Client: Which surface of the target does the binder cover?

Consultant: A mostly helical face of a response regulator from an unclassified Pelagicoccus, along with neighbouring loops. All structures and changes in binding here are predicted, not measured.

Client: The target sequence is: MERLNGNRDGEKDTMLEEKSKGRRVLLVEDDKNQRRMCSIAFKLKFPQHEMKAAGTAREALEIAREFRPNVILVDFGLPDMDGCELCGCLRGEAGLSDSIVISLSGRGEPADFRRSENAGFTRHMVKPPDLDLLESWFHD

The starting nanobody, numbered sequentially rather than by an antibody scheme, is: EVQLVESGGGLVQAGGSLRLFCAASGFTLSNYHMAWLRQAPGKRREWVALISTGGETYYADSVKDRFTISRDNAKNTVSLQMNSLKPEDTAIYFCARIARGGPTLWGQGTQVTVSS

Folding the sequences together gives this model.
């Protein structure tokens, strides 16, 4: 009869389970087709995570109240509000102060990174969202 | 070595057609979701077309009914047939491999220029 010592395996199993937990991601992007295509690519790549998308800041705030996203991607240029202002609104809502809020820009100029940092975004990314980089940040 | 190489780009007049190819080496392309993206000068990279491992296809509305993504398992390639080309289709076109839970692999791109 072979004996197994299970004491050491419990901590490893717990870490793997935490890493596999589903995340709720909200994409705020005004281009309808890029929202749809990114959501499809995200679902195909990460079936354990969920993405919802909003085309305006108002829509994003409405979705965020119910969806309670862990991660939020915010375009700087939204039709109804500056993305930096939206970042402040999202941070102020209860339960979202711990969310990762990532700014998006089309070009990734140094000014875009400075704007992101000054507005209190957690990270900055060039569009379309790099899904590998995004997922690497889920555990920060 | 695992890589993707795009080809078939060039200069074409508006209303014309081109066919882009993406050749995979070091892996079996049919086991992965594949996509085409494009980047025009001074603009963001954007999604153009996607084909799942199950063969489902998705297109941005701006290219729907003009572009067709397909794969050729025998040649280990994915292609993008582009018809009724417009000047706004001018961009560098990139092939991408999208793996479930694994890293995305990118090609280096091929230039498409559509003259008015």
């Amino acid at each position: 009869m072979e004996r197994l010592n299970g004491n050491r395996d419990g901590e490893k199993d717990t870490m793997l389970e935490e890493k596999s937990k589903g995340r709720r991601v909200l994409l705020v992007e005004d281009d309808k087709n890029q929202r749809r295509m990114c959501s499809i690519a995200f679902k195909l790549k990460f079936p354990q995570h969920e993405m919802k998308a909003a085309g305006t800041a108002r829509e994003a705030l409405e979705i965020a109240r119910e969806f309670r996203p862990n991660v939020i991607l915010v375009d700087f240029g939204l039709p109804d509000m500056d993305g930096c202002e939206l970042c402040g609104c999202l941070r102020g809502e209860a339960g979202l102060s711990d969310s990762i809020v990532i700014s998006l820009s089309g070009r990734g100029e140094p000014a875009d990174f400075r704007r992101s940092e000054n507005a209190g975004f957690t990270r900055h990314m060039v569009k379309p969202p790099d899904l590998d980089l995004l997922e690497s940040w889920f555990h920060d | 070595e695992v890589q993707l190489v795009e080809s078939g780009g060039g200069l074409v007049q508006a209303g014309g057609s081109l066919r882009l190819f993406c050749a995979a080496s070091g892996f079996t392309l049919s086991n992965y979701h594949m996509a085409w993206l494009r980047q025009a000068p001074g603009k963001r990279r954007e999604w153009v077309a996607l084909i799942s491992t199950g063969g489902e296809t998705y297109y941005a509305d701006s290219v729907k009914d003009r572009f067709t993504i397909s794969r050729d398992n025998a040649k280990n390639t994915v292609s993008l047939q582009m018809n009724s080309l417009k000047p706004e289709d001018t961009a560098i076109y990139f092939c991408a491999r999208i793996a479930r839970g694994g890293p995305t692999l990118w090609g280096q791109g091929t230039q498409v220029t559509v003259s008015s």

Where does it sit?

Consultant: Its framework and CDR2 lie along the target helix bearing M37, I40, A41 and L44, while CDR3 meets target K45, P47 and D132. Changes always refer to binder residues, and each candidate is compared with the template, the best design so far.

Client: Y58 in CDR2 rests on target M37 and I40; in CDR3, I98 rests on target K45 and R100 on P47. Is Y58F+I98A+R100K a predicted downgrade?

Consultant: Yes, a large one. No reliable bound arrangement emerges. Shrinking I98 may remove useful packing, but the three changes cannot be separated.

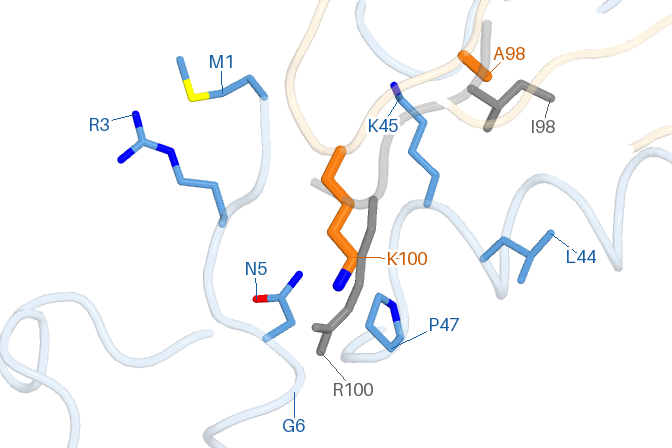
R100K and I98A near target L44, K45 and P47, with old side chains gray, new ones orange and target residues blue. Dashes in these pictures mark polar contacts in a single prediction; only those that persist from model to model count as bonds in the text.

Client: A99 and G102 in CDR3 both hydrogen-bond to target K45 through their backbones. Does A99G+G102P leave predicted binding unchanged?

Consultant: No, it goes up, and this becomes the template. Both bonds persist, although binder G101 loses its own to K45. Glycine permits unusual backbone angles and proline restricts them, so together they may settle the loop.

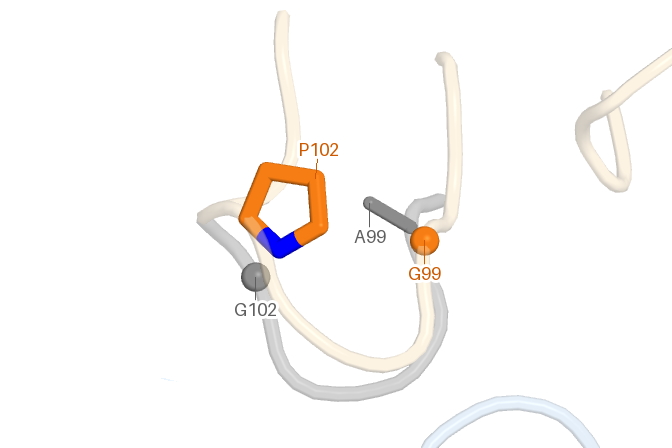
G102P and A99G, with no target residue close enough to draw.

Client: S52 in CDR2 touches target L44, while N31 in CDR1 and G54 in CDR2 have no steady partner. How does N31G+S52T+G54S change affinity?

Consultant: It is predicted to raise it, so these changes also join the template. T52 still meets L44, and the other two stay out of steady contact. Threonine's extra methyl may suit the leucine, though its contribution is not isolated.

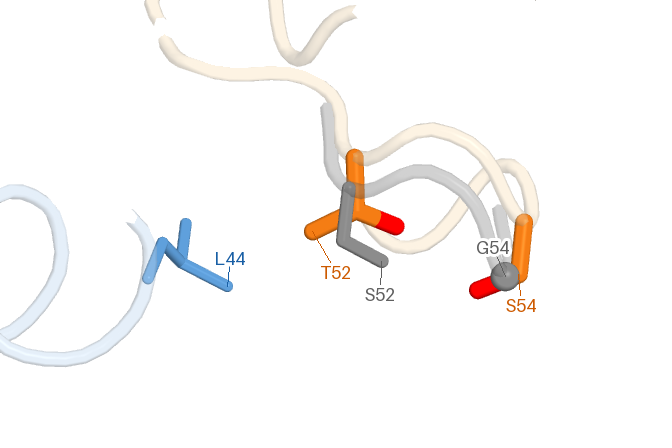
S52T and G54S, with target L44.

Client: The backbone of Y59 in CDR2 bonds to target R36. R100 now lies against target K45 and P47, and P103 in CDR3 grazes K45 and D132. Is Y59F+R100K+P103I favourable?

Consultant: No, it is predicted to be strongly unfavourable. F59 keeps its bond and I103 gains a backbone bond to D132, but K100 leaves P47 and only skims K45. That lost packing may outweigh the new bond.

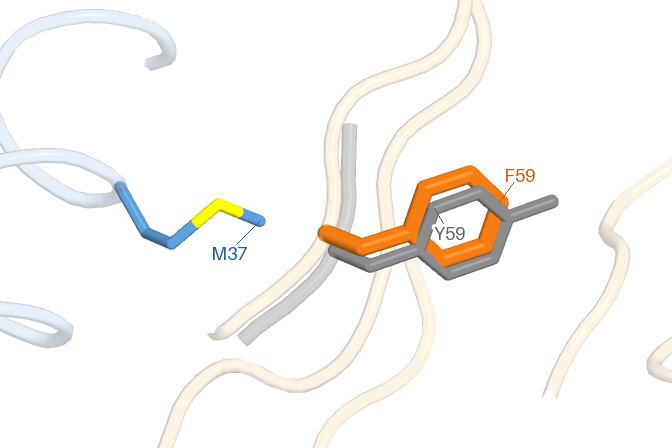
Y59F beside target M37.

Client: T52 touches target L44, and Y59 bonds to target R36. Should T52L+Y59F count as a downgrade?

Consultant: Yes, in the prediction. Both contacts survive, but binder L50 comes away from target A41. The larger leucine at 52 may nudge its neighbour out of place.

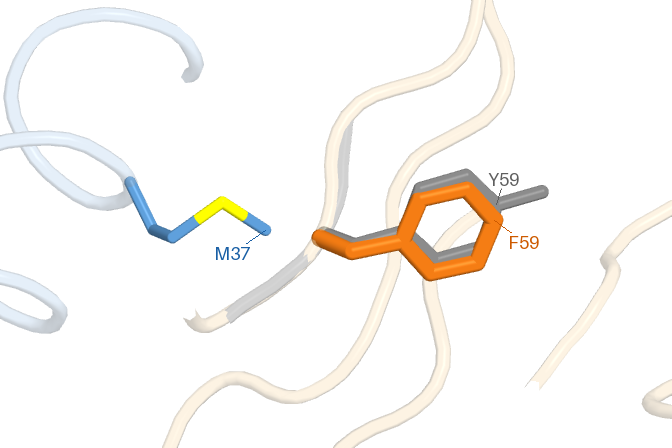
Y59F and nearby target M37.

Client: L50 in CDR2 covers target I40, A41 and L44, and P103 brushes target K45 and D132. Does L50I+P103K leave binding unchanged?

Consultant: No, predicted binding falls. I50 trades L44 for M37, and K103 only grazes D132, forming no salt bridge. Binder R100 and P102 also lose their holds on P47 and K45 respectively. Side-chain shape may matter at 50, beyond hydrophobicity alone.

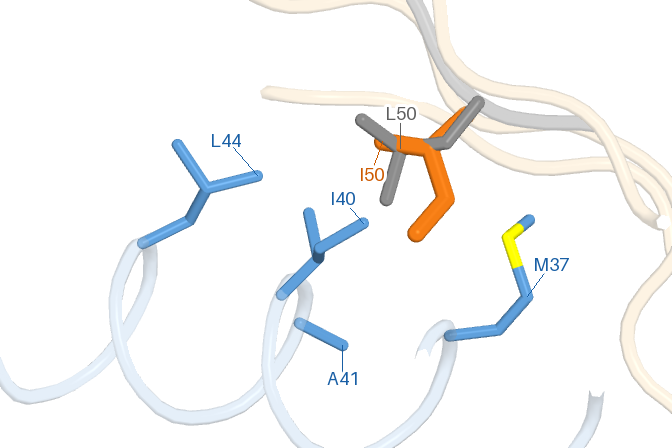
L50I among target M37, I40, A41 and L44.

Client: T104 in CDR3 hydrogen-bonds to target D132 by both backbone and side chain, and Y59 bonds to target R36. How does Y59H+T104N affect affinity?

Consultant: It probably leaves it about the same, and the template stays. H59 keeps the backbone bond. N104 keeps the backbone bond to D132, while its side chain bonds to and rests on target K45, plausibly an even exchange of polar partners.

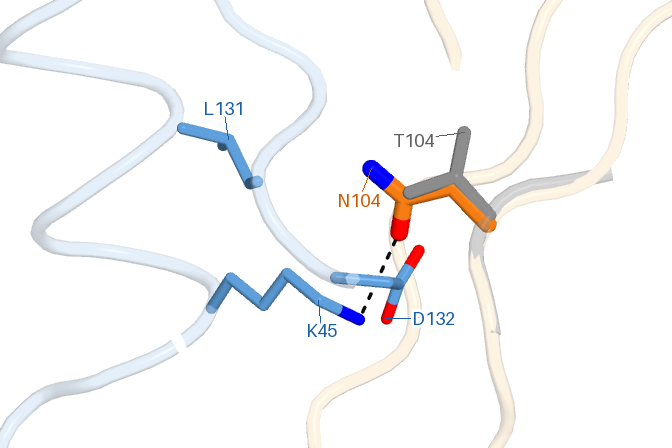
T104N with target K45, L131 and D132.

Client: L50 and Y58 cover the target's hydrophobic patch from M37 to L44, and R100 lies on target K45 and P47. Is L50W+Y58M+R100W favourable?

Consultant: No, the predicted loss is large, with no dependable docked structure. Two bulky tryptophans and the loss of a ring may be more than this interface can absorb.

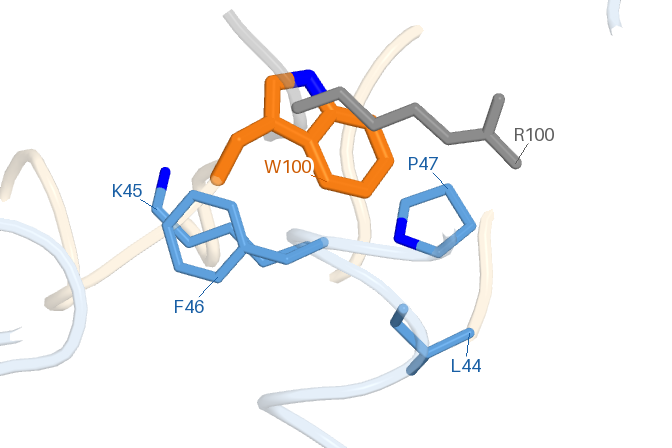
R100W laid onto the template's pose, near target L44, K45, F46 and P47.

Client: H33 in CDR1 touches target L44, and Y58 rests on target M37 and I40. Is H33I+Y58I a downgrade?

Consultant: Yes, a steep one as modelled. Both isoleucines keep those partners, yet binder L50 loses L44 and binder D61 stops packing against target N33. Replacing flat rings with branched chains may shift how the binder sits.

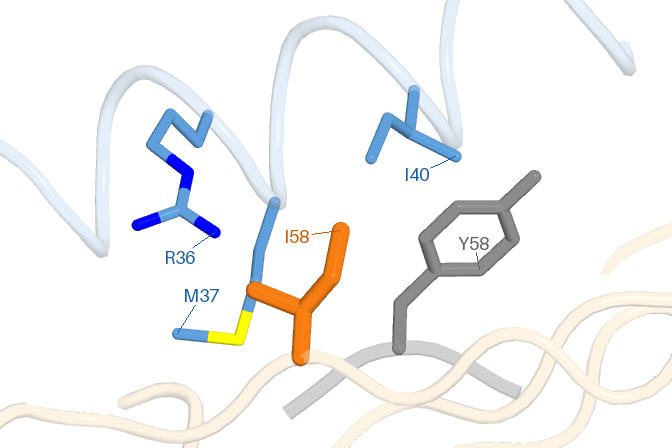
Y58I with target R36, M37 and I40.

Client: L50 sits on target I40, A41 and L44, and Y59 bonds to target R36. Does L50D+Y59N leave binding as it is?

Consultant: No, predicted binding drops sharply, and the binder finds no convincing placement. Burying aspartate against hydrophobic residues is costly, which makes it the likelier cause.

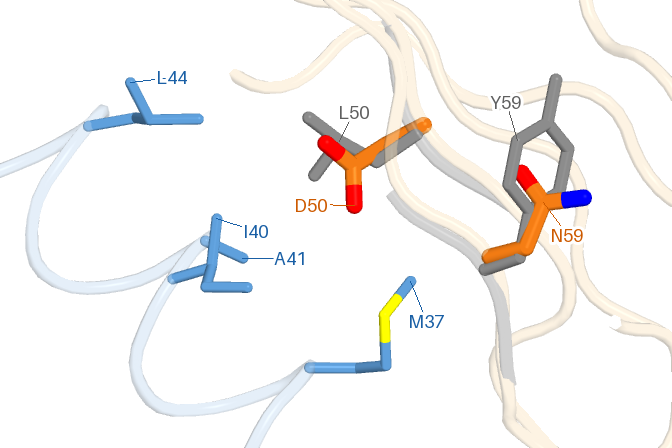
L50D and Y59N laid onto the template's pose, with target M37, I40, A41 and L44.

Client: Take those two positions plus Y58, on target M37 and I40. What does L50P+Y58F+Y59R do to affinity?

Consultant: It is expected to lower it greatly. R59 retains the backbone bond, but P50 reaches only M37 and F58 only I40. Binder R44 also loses its salt bridge to target E29. Proline probably distorts the strand and leaves the patch poorly covered.

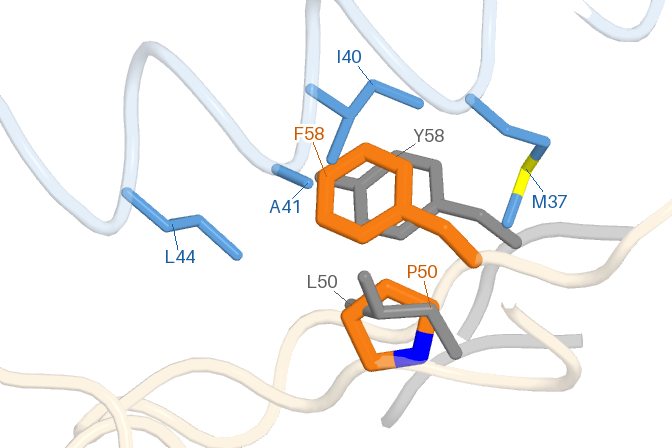
L50P and Y58F facing target M37, I40, A41 and L44.

Client: H33 meets target L44, Y58 meets target M37 and I40, and P102's backbone bonds to target K45. Is H33F+Y58M+P102Y favourable?

Consultant: No, it is computed to be far weaker, with no trustworthy pose to inspect. Losing the proline could loosen CDR3, though either other change could contribute.

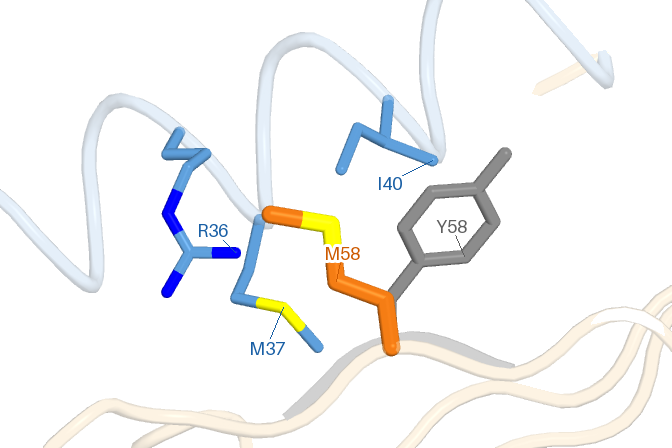
Y58M laid onto the template's pose, beside target R36, M37 and I40.

Client: R100 rests on target K45 and P47, and T104 bonds to target D132. Would R100Y+T104K be a downgrade?

Consultant: Yes, a large predicted one. Y100 merely skims K45, K104 has no steady partner, and binder P102 loses its bond to K45. Lysine might seem to suit D132, but is perhaps too long for this spot.

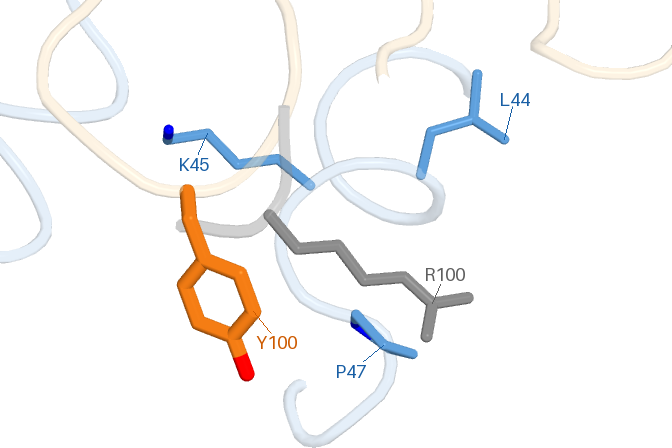
R100Y near target L44, K45 and P47.

Client: Alongside R100, on target K45 and P47, consider P103, which hardly reaches target K45 and D132. Does R100Y+P103Y leave binding unchanged?

Consultant: No, modelled binding falls a long way. Y103 packs against target D130 and D132 and forms a backbone bond to D132. However, Y100 loses P47, and binder P102 and T104 lose their backbone bonds. The new contacts seem to come at the expense of the loop's existing ones.

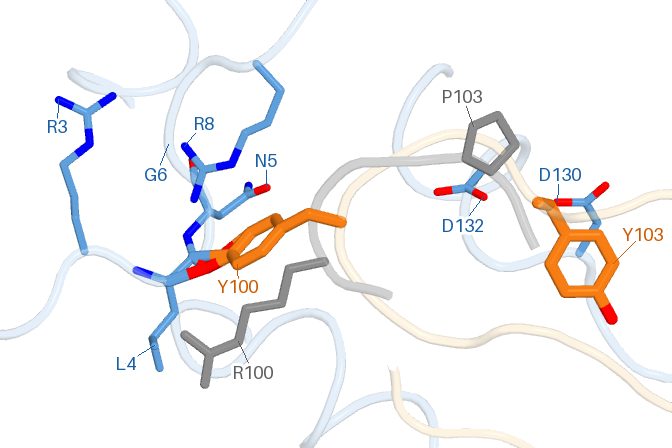
R100Y and P103Y, with target D130, D132 and N-terminal residues including R3 and R8.

Client: G99's backbone bonds to target K45, and P103 lightly touches target K45 and D132. How does G99S+P103L alter affinity?

Consultant: The prediction lowers it greatly. Those contacts remain, and binder G101 even regains a bond to K45, so contacts do not explain the result. The loop's shape may depend on that glycine or proline.

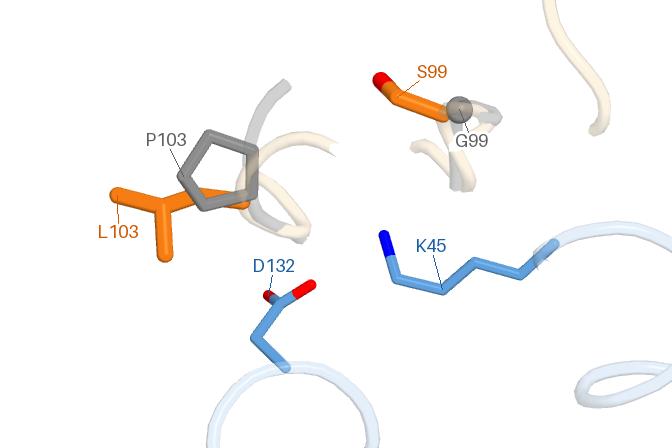
P103L and G99S with target K45 and D132.

Client: L50 covers target I40, A41 and L44, and G99 bonds to target K45. Is L50Y+G99Q favourable?

Consultant: No, it is predicted to be much worse. Q99 keeps the bond, and Y50 keeps leucine's partners while adding packing and a hydrogen bond with target M37. But binder Y58 loses M37, and binder W47 loses its bond to target Q34. The tyrosine may crowd its neighbours.

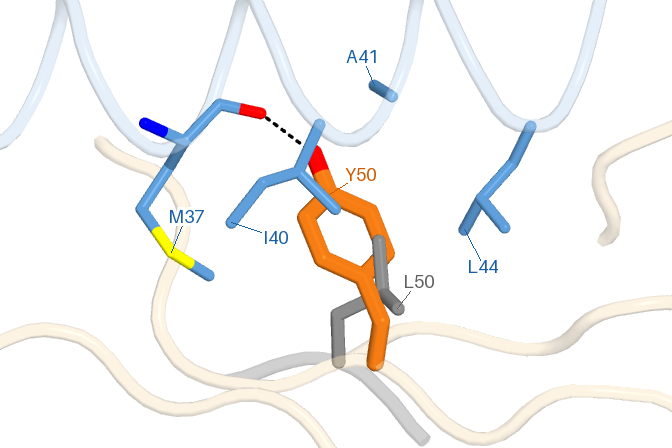
L50Y against target M37, I40, A41 and L44.

Client: Y59 bonds to target R36, R100 lies on target K45 and P47, and T104 bonds to target D132. Is Y59I+R100D+T104W a downgrade?

Consultant: Yes, a severe one by prediction. I59 keeps its bond, but D100 only grazes the like-charged D132, and W104 makes no lasting contact. CDR3 appears to lose its grip at both sites.

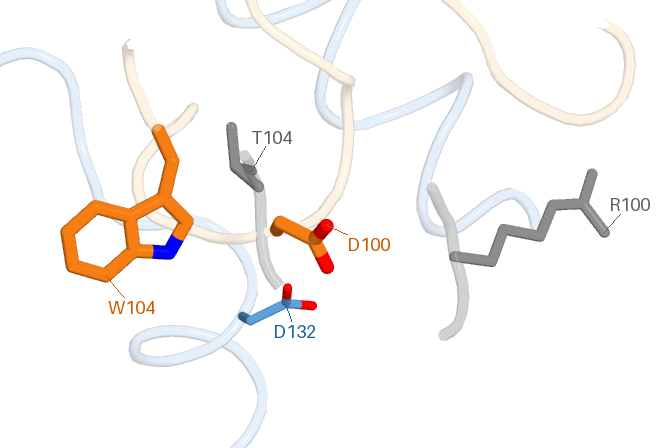
T104W and R100D near target D132, with the old binder laid onto the new pose.

Client: Y59 and G99 make backbone bonds to target R36 and K45 respectively, and R100 rests on K45 and P47. Does Y59L+G99D+R100K leave binding unchanged?

Consultant: No, predicted binding goes down. All those contacts persist, and D99 forms no salt bridge with K45. Binder R44 slips off target Q34, but the contacts offer little explanation otherwise.

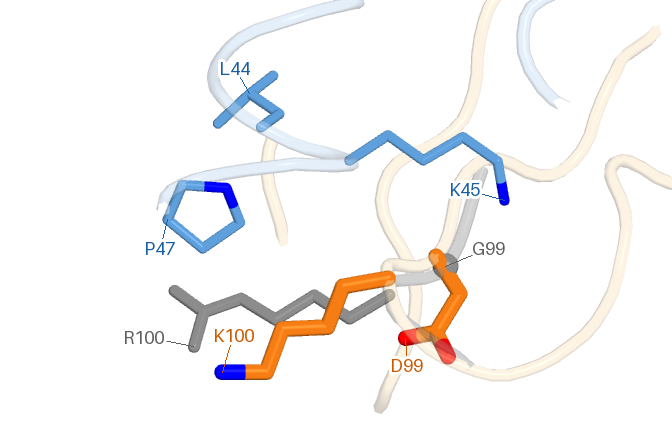
R100K and G99D near target L44, K45 and P47.

Client: Which design is best overall?

Consultant: The one carrying N31G+S52T+G54S+A99G+G102P, predicted to bind far better than the start, with a confidently modelled interface.

Its sequence is: EVQLVESGGGLVQAGGSLRLFCAASGFTLSGYHMAWLRQAPGKRREWVALITTSGETYYADSVKDRFTISRDNAKNTVSLQMNSLKPEDTAIYFCARIGRGPPTLWGQGTQVTVSS

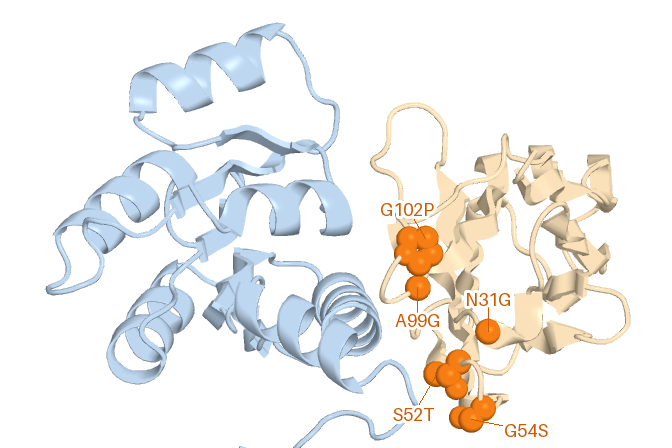
The final complex, target pale blue and binder pale orange, with side chains that differ from the start as orange spheres.

Client: What does this target want from a binder?

Consultant: The predictions favor close-fitting cover of target M37, I40, A41 and L44 by binder W47, L50 and Y58, with H33 and a small T52 beside L44. In the framework, binder R44 pairs with target E29, and D61 with target K32 and R36; these charges and W47 are never varied. Position 59 bonds through its backbone, and histidine appears tolerable there.

In CDR3, they favor G99, P102 and P103 shaping the loop at target K45, R100 reaching P47, and a small polar threonine or asparagine at 104 beside D132. Avoid bulk, charge or proline at 50, long or bulky residues at 104, and trading away the loop's glycine at 99 or its prolines. Every candidate replacing L50, Y58 or R100 is predicted to bind less well, although changes always come in groups, so individual preferences remain inferences.